# Side-chain replacements in a minibinder against an M1 aminopeptidase domain

The target is the peptidase M1 membrane alanine aminopeptidase domain-containing protein from Streptomyces capoamus.

Target sequence: MVHELSHQWFGDSVTPRSWSDVWLNEGHATWYEELYAEETAHRPMEERMKAAYGASDRWREAGGPPARPKPPVPGQKISIFRPNIYDGAALALYALRQEIGRPAFERLERIWVQEHRDTTATTGDFVRLASAVAGRDLRGFLTAWLYGEKTPPMPGHPDWKPQPPPRTAPLTARR

Starting binder sequence: MPDYSLPAMILYFMLQGRLGIPVSKEELEEYARAGPAMTPAQIVQLARELKASGMSEDEIKAEVRRRIREARRAAQ

The predicted pose of the binder on its target:
Amino acid sequence: MVHELSHQWFGDSVTPRSWSDVWLNEGHATWYEELYAEETAHRPMEERMKAAYGASDRWREAGGPPARPKPPVPGQKISIFRPNIYDGAALALYALRQEIGRPAFERLERIWVQEHRDTTATTGDFVRLASAVAGRDLRGFLTAWLYGEKTPPMPGHPDWKPQPPPRTAPLTARR
Amino acid sequence: MPDYSLPAMILYFMLQGRLGIPVSKEELEEYARAGPAMTPAQIVQLARELKASGMSEDEIKAEVRRRIREARRAAQ
Repeated sequence: MVHELSHQWFGDSVTPRSWSDVWLNEGHATWYEELYAEETAHRPMEERMKAAYGASDRWREAGGPPARPKPPVPGQKISIFRPNIYDGAALALYALRQEIGRPAFERLERIWVQEHRDTTATTGDFVRLASAVAGRDLRGFLTAWLYGEKTPPMPGHPDWKPQPPPRTAPLTARR
Repeated sequence: MPDYSLPAMILYFMLQGRLGIPVSKEELEEYARAGPAMTPAQIVQLARELKASGMSEDEIKAEVRRRIREARRAAQ
């Protein structure tokens, strides 16, 4: 029984070492879903990213930062929904685009795909390429977004704030 | 710098990024010509269904390409 359950956390093709890099593929997939919706269905990416910003501290607390997700618990099924490595990682990509601008971000993304590093490449490879494309050192910026316990300020949106936990108490209990 | 279109970037990250199905440079160019007639969610769902039915990665890519072209013609 215990031995059979060990196969469940390998079902999403992730090992403990590769957990630090899963955000690269899942975050980009989420990013391009959001970009597609904005371009074709007129759903503003900024509104969805503001909502994600509000939730980001909760996602980090529950599942870890995007590039340092908490490992699966032995014997438990690996959740296929992990917002810290999907929506949280897409939020980090949005922050990068805000920081370096759309032209540099699009160039970074095209070079990334062209080099076909998504299956064997690491977070460090992405940070190095982003820095090279932007012409400046982005390690500090991206470390805060990908490894930080708290959500950094969003470039261009200093007014965005993390949202408090959902309310479950009667209104008279709120002060 | 090579100029990949948004449809090619979407197909790359839906197939290779989310599903682990490798996509070559030539296939990206083919997808770019086909255009974005299917949503990213439709592409992922189709690829997952085909994988569950036992198709190989090459067969999945060919069928996804066919469905995108078919959907593009229907949208015109």

Nothing here has been measured in the laboratory, and all structures and changes in binding are computed predictions.

## The first helix and the N-terminal loop

Round 1 changes the binder's methionine 9 to phenylalanine, which is predicted to diminish binding sharply. Met9, in the first helix, rests against the target's Tyr32, Glu109 and Val113. The variant cannot be placed reliably, so its contacts are unknown, but a rigid ring may not fit where a flexible chain does. The starting design remains the running best.

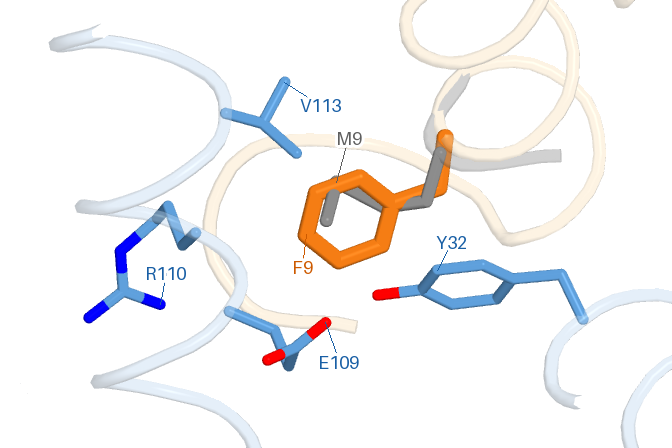
Methionine 9 to phenylalanine, with the old side chain in gray, the new one in orange, and the target's Tyr32, Glu109, Arg110 and Val113 in blue. In every panel, a dashed line is a polar contact in that particular model; a bond that most other predictions lack is treated as absent in the text.

Round 2 changes methionine 9 to isoleucine, and the modelled interaction gets weaker. Again the binder's placement is uncertain. Isoleucine is hydrophobic too, but it is shorter and branches near the backbone, so it may be unable to follow methionine's path between the target's Tyr32 and Val113.

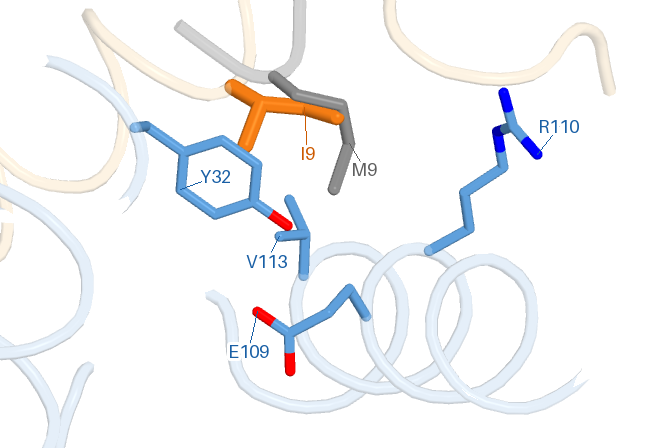
Methionine 9 to isoleucine, beside the target's Tyr32, Glu109, Arg110 and Val113.

In round 3, changing methionine 1 to valine is predicted to diminish binding. Met1, at the tip of the binder's N-terminal loop, leans on the target's Ile111. Valine may be too short to keep that hydrophobic contact, though there is no dependable pose to confirm it.

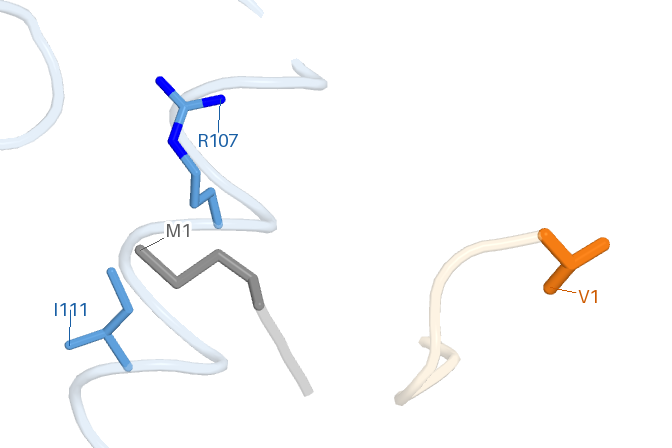
Methionine 1 to valine, overlaid on the earlier design's pose, with the target's Arg107 and Ile111.

Round 4 takes glycine 17 to leucine, and the modelled interaction weakens. Gly17, in the first helix, only grazes the target's Asn25 and Glu26. The variant's position is unresolved, but a bulky nonpolar group could plausibly crowd this polar patch.

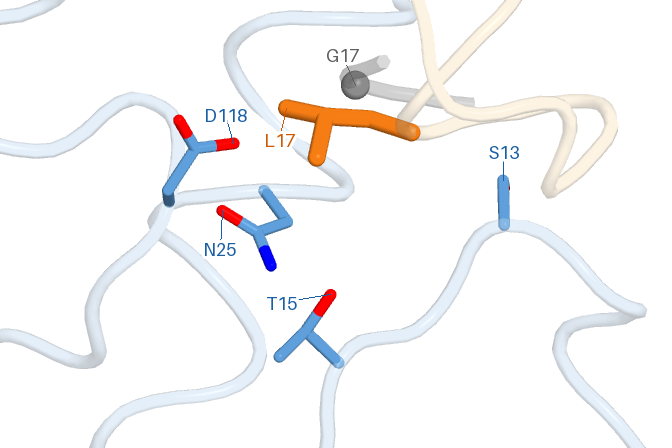
Glycine 17 to leucine, with the target's Ser13, Thr15, Asn25 and Asp118.

Changing aspartate 3 to histidine in round 5 is predicted to diminish binding greatly. Asp3, in the loop, makes only marginal contact with the target's Arg110, and the histidine variant has no trustworthy placement. Opposite charges attract without close packing, so losing the negative charge may cost more than that slight contact suggests. None of the replacements so far is carried forward.

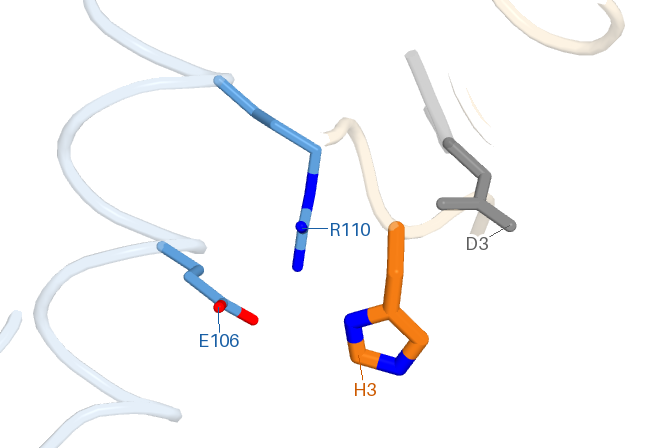
Aspartate 3 to histidine, overlaid on the earlier design's pose, with the target's Glu106 and Arg110.

## The helix face against the target's Tyr32

Round 6 changes isoleucine 10 to leucine, and the modelled interaction gets much stronger. Ile10, in the first helix, lies against the target's Tyr32 and Tyr36. Leu10 keeps both and also reaches Glu33. The binder shifts as well: its Asp3 settles against the target's Arg110, its Tyr12 forms a hydrogen bond to the backbone of the target's His116, and its Phe13 meets the target's Ala29.

Leucine is the same size as isoleucine, but it branches one carbon farther out and generally suits helices better. That shape probably lets the whole helix sit more snugly. This design becomes the running best.

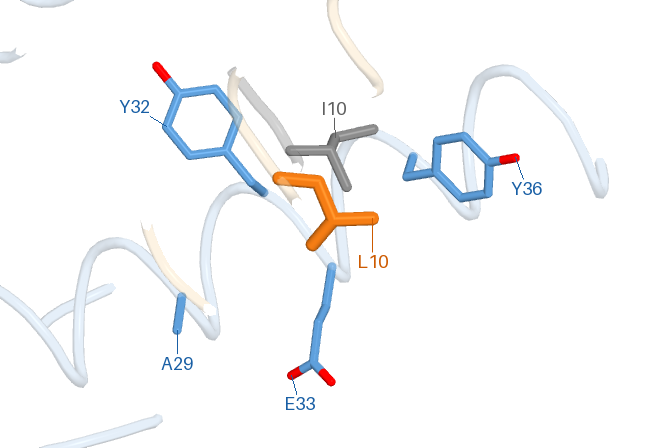
Isoleucine 10 to leucine, with the target's Ala29, Tyr32, Glu33 and Tyr36.

Round 7 tries methionine 9 to phenylalanine with Leu10 in place, and the modelled interaction gets far weaker. Phe9 still meets the target's Tyr32 and Glu109 but loses Val113. The binder moves, its Tyr12 gives up the target's His116 and Arg117, and its Phe13 parts from the target's Trp112. The ring seems to lever neighboring side chains out of position.

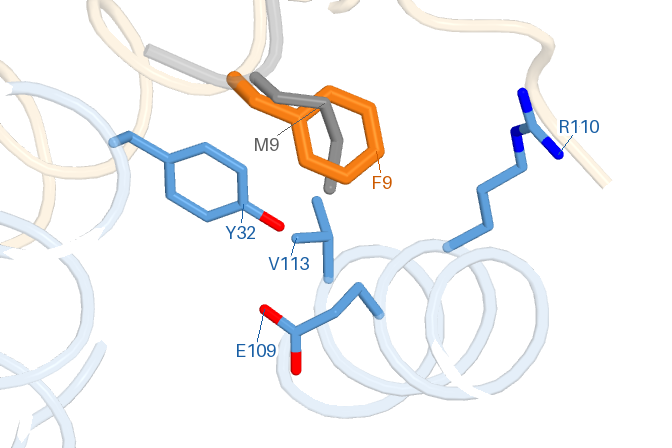
Methionine 9 to phenylalanine in round 7, with the target's Tyr32, Glu109, Arg110 and Val113.

In round 8, changing leucine 6 to methionine is predicted to diminish binding severely. Leu6, early in the first helix, nestles among the target's Tyr32, Leu35, Tyr36 and Glu39. No reliable pose emerges with methionine. Leucine's compact fork may fill this patch better than a longer, more mobile chain, and Leu6 stays.

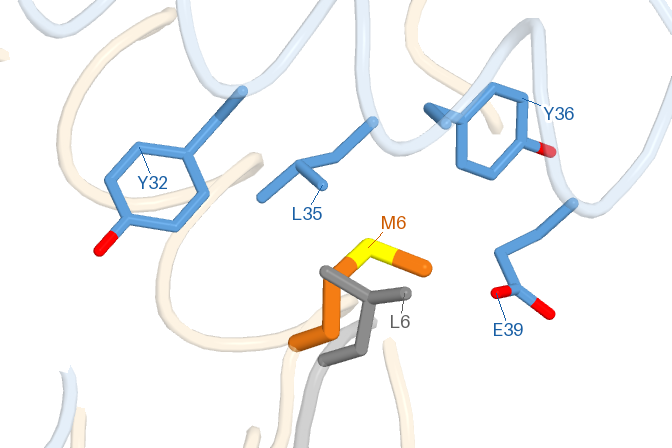
Leucine 6 to methionine, with the target's Tyr32, Leu35, Tyr36 and Glu39.

## The second helix and the loop beside the target's Arg110

Round 9 changes the binder's arginine 33 to glutamate, which is predicted to boost binding. Neither side chain makes lasting contact with the target from this site in the second helix. The differences appear in the loop, where Met1 gains the target's Arg107, Pro2 gains its Arg110 and Ile111, and Asp3 loses its Arg110.

These contacts do not explain how the distant replacement acts, although a more negative binder might suit the target's arginines. Glu33 joins Leu10 in the running best.

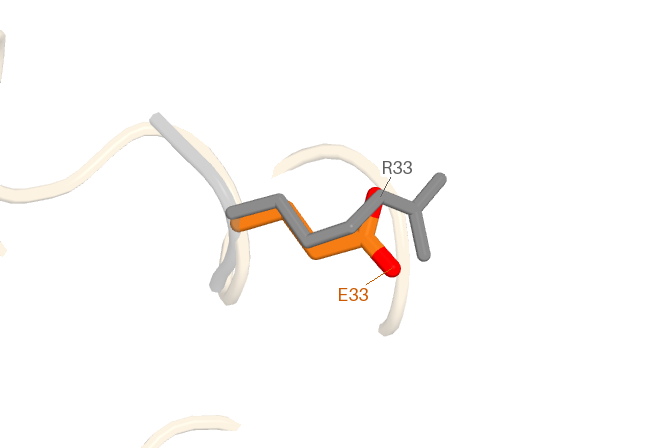
Arginine 33 to glutamate, with no target residue close enough to be drawn.

With tyrosine 4 changed to serine in round 10, the modelled interaction gets weaker. Tyr4, in the loop, lies across the target's Arg110, Val113 and Gln114, with a backbone hydrogen bond to Arg110 and a further hydrogen bond to Gln114. Ser4 holds none of these steadily, and the binder's Met1 and Pro2 lose the contacts gained in round 9. The large ring probably anchors the loop, and Tyr4 is kept.

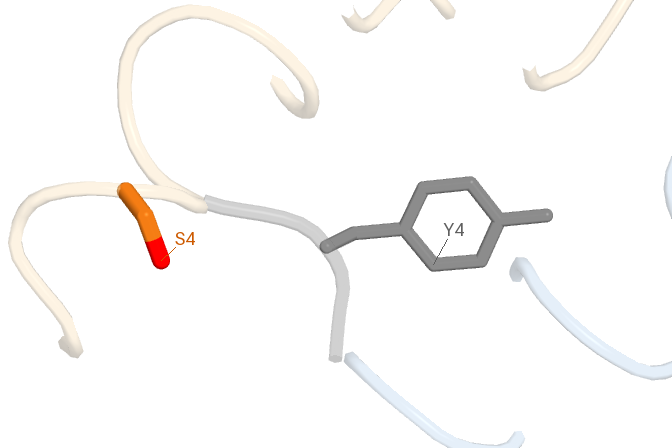
Tyrosine 4 to serine, with the old binder overlaid on the new pose and no target residue near enough to be drawn.

## The center and edges of the interface

Round 11 changes phenylalanine 13 to tyrosine and leaves predicted binding about the same. Phe13, in the first helix, sits among the target's His28, Ala29, Tyr32, Trp112 and Val113. Tyr13 loses Trp112 but reaches the target's Asn25, adding a backbone hydrogen bond. Meanwhile, the binder's Met1 leaves the target's Arg107, and Pro2 leaves its Ile111 and Gln114. Gains and losses appear to cancel, and the running best keeps Phe13.

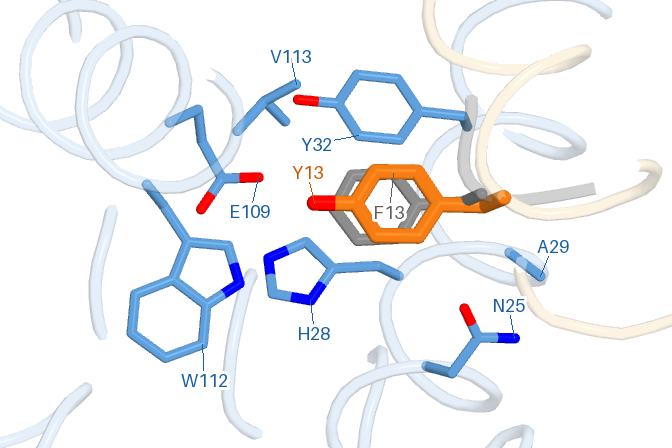
Phenylalanine 13 to tyrosine, with target residues including Asn25, His28, Ala29, Tyr32, Trp112 and Val113.

Changing serine 5 to threonine in round 12 is predicted to diminish binding. Ser5, just before the first helix, brushes the target's Arg110, whereas Thr5 has no persistent contact. The binder's Met1 also loses the target's Arg107, and Pro2 loses its Arg110 and Ile111. Threonine's extra methyl group may redirect the loop, and the replacement is dropped.

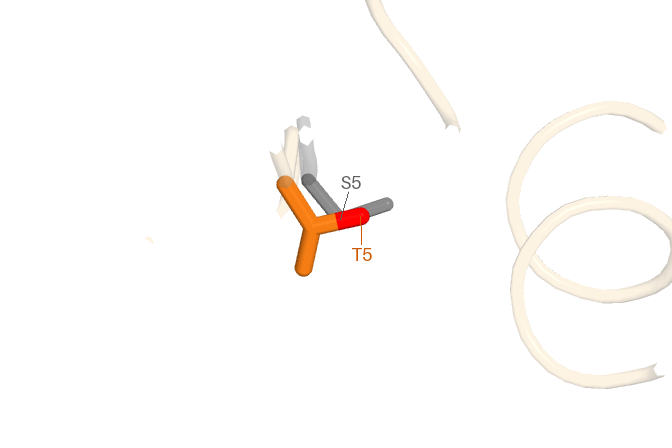
Serine 5 to threonine, with no target residue close enough to be drawn.

Round 13 takes proline 40 to alanine, and the modelled interaction is essentially unchanged. Either residue touches the target's Tyr36 from the third helix, so the proline ring seems dispensable. The binder's Arg18 gains contact with the target's Ala29, plus hydrogen bonds to Thr30 and the backbone of Glu26. Against that, the binder's Pro2 loses the target's Ile111 and Gln114, and Tyr12 loses its hydrogen bond to the target's His116. Pro40 stays.

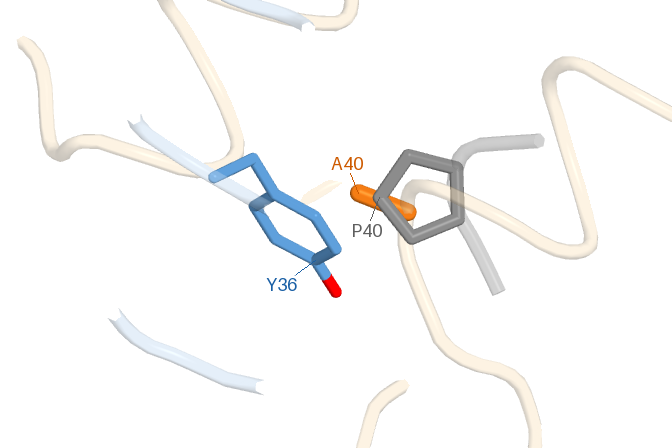
Proline 40 to alanine, beside the target's Tyr36.

When round 14 changes lysine 25 to valine, the modelled interaction gets weaker. Lys25, in the second helix, skims the target's Gln114 and Arg117, while Val25 skims only Arg117. Such faint contacts explain little, but the binder's Met1 and Pro2 also lose the same contacts as in round 12. Valine is a poor helix former, so the effect may be indirect. Lys25 is retained.

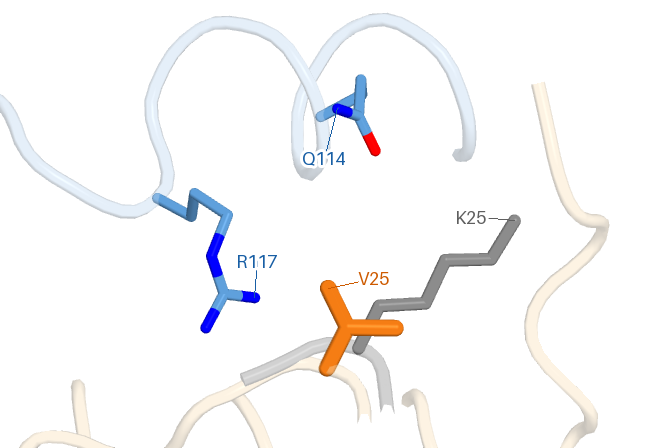
Lysine 25 to valine, with the target's Gln114 and Arg117.

Round 15 changes methionine 9 to glycine, which is predicted to diminish binding drastically. In the running best, Met9 touches the target's Tyr32, Glu109, Arg110 and Val113, while the variant cannot be positioned with confidence. Removing the side chain probably leaves a gap and loosens the helix, and Met9 stays.

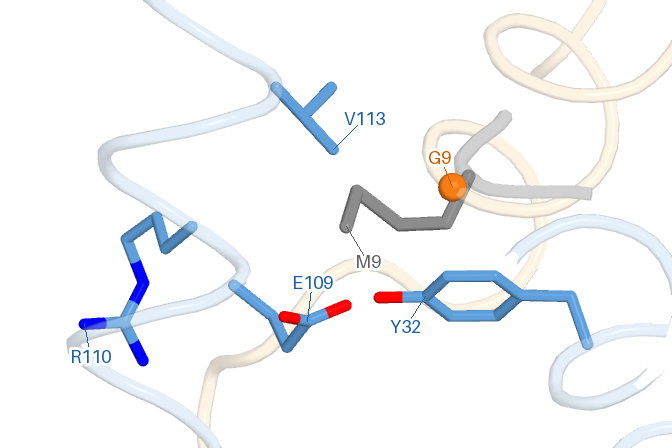
Methionine 9 to glycine, with the target's Tyr32, Glu109, Arg110 and Val113.

## The whole interface

The best design overall comes from round 9 and carries two replacements, isoleucine 10 to leucine and arginine 33 to glutamate. Its modelled interaction is much stronger than the starting design's, and its interface is predicted with confidence.

Final binder sequence: MPDYSLPAMLLYFMLQGRLGIPVSKEELEEYAEAGPAMTPAQIVQLARELKASGMSEDEIKAEVRRRIREARRAAQ

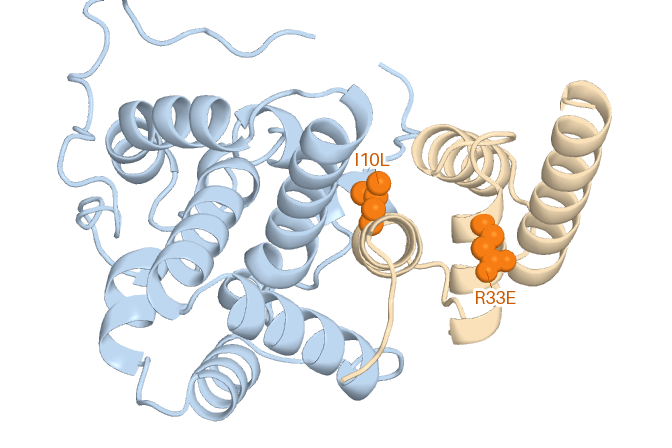
The final complex, with the target in pale blue, the binder in pale orange, and the side chains that differ from the start as orange spheres.

The predictions favor a binder that lays a hydrophobic helix face across the target's Tyr32, Tyr36 and Val113. Shape matters along this face. Leucine is preferred to methionine at binder position 6 and to isoleucine at 10, while position 9 favors long, flexible methionine over phenylalanine, isoleucine or glycine. Position 13 accepts either phenylalanine or tyrosine, and position 40 either proline or alanine.

Polar contacts border this face. The binder's Arg18 forms salt bridges with the target's Glu26 and Glu33, and the binder's Tyr12 and Gln16 form hydrogen bonds to the target's backbone at His116 and Arg117, though no round tests these three positions.

Beside the target's Arg110, the predictions favor a loop with a long methionine at 1, an acidic aspartate at 3, an aromatic tyrosine at 4 and a small serine at 5. In the second helix, they prefer lysine to valine at 25 and glutamate to arginine at 33. They weigh against adding bulk at Gly17, trimming the loop's large side chains, or assuming that one hydrophobic residue can stand in for another.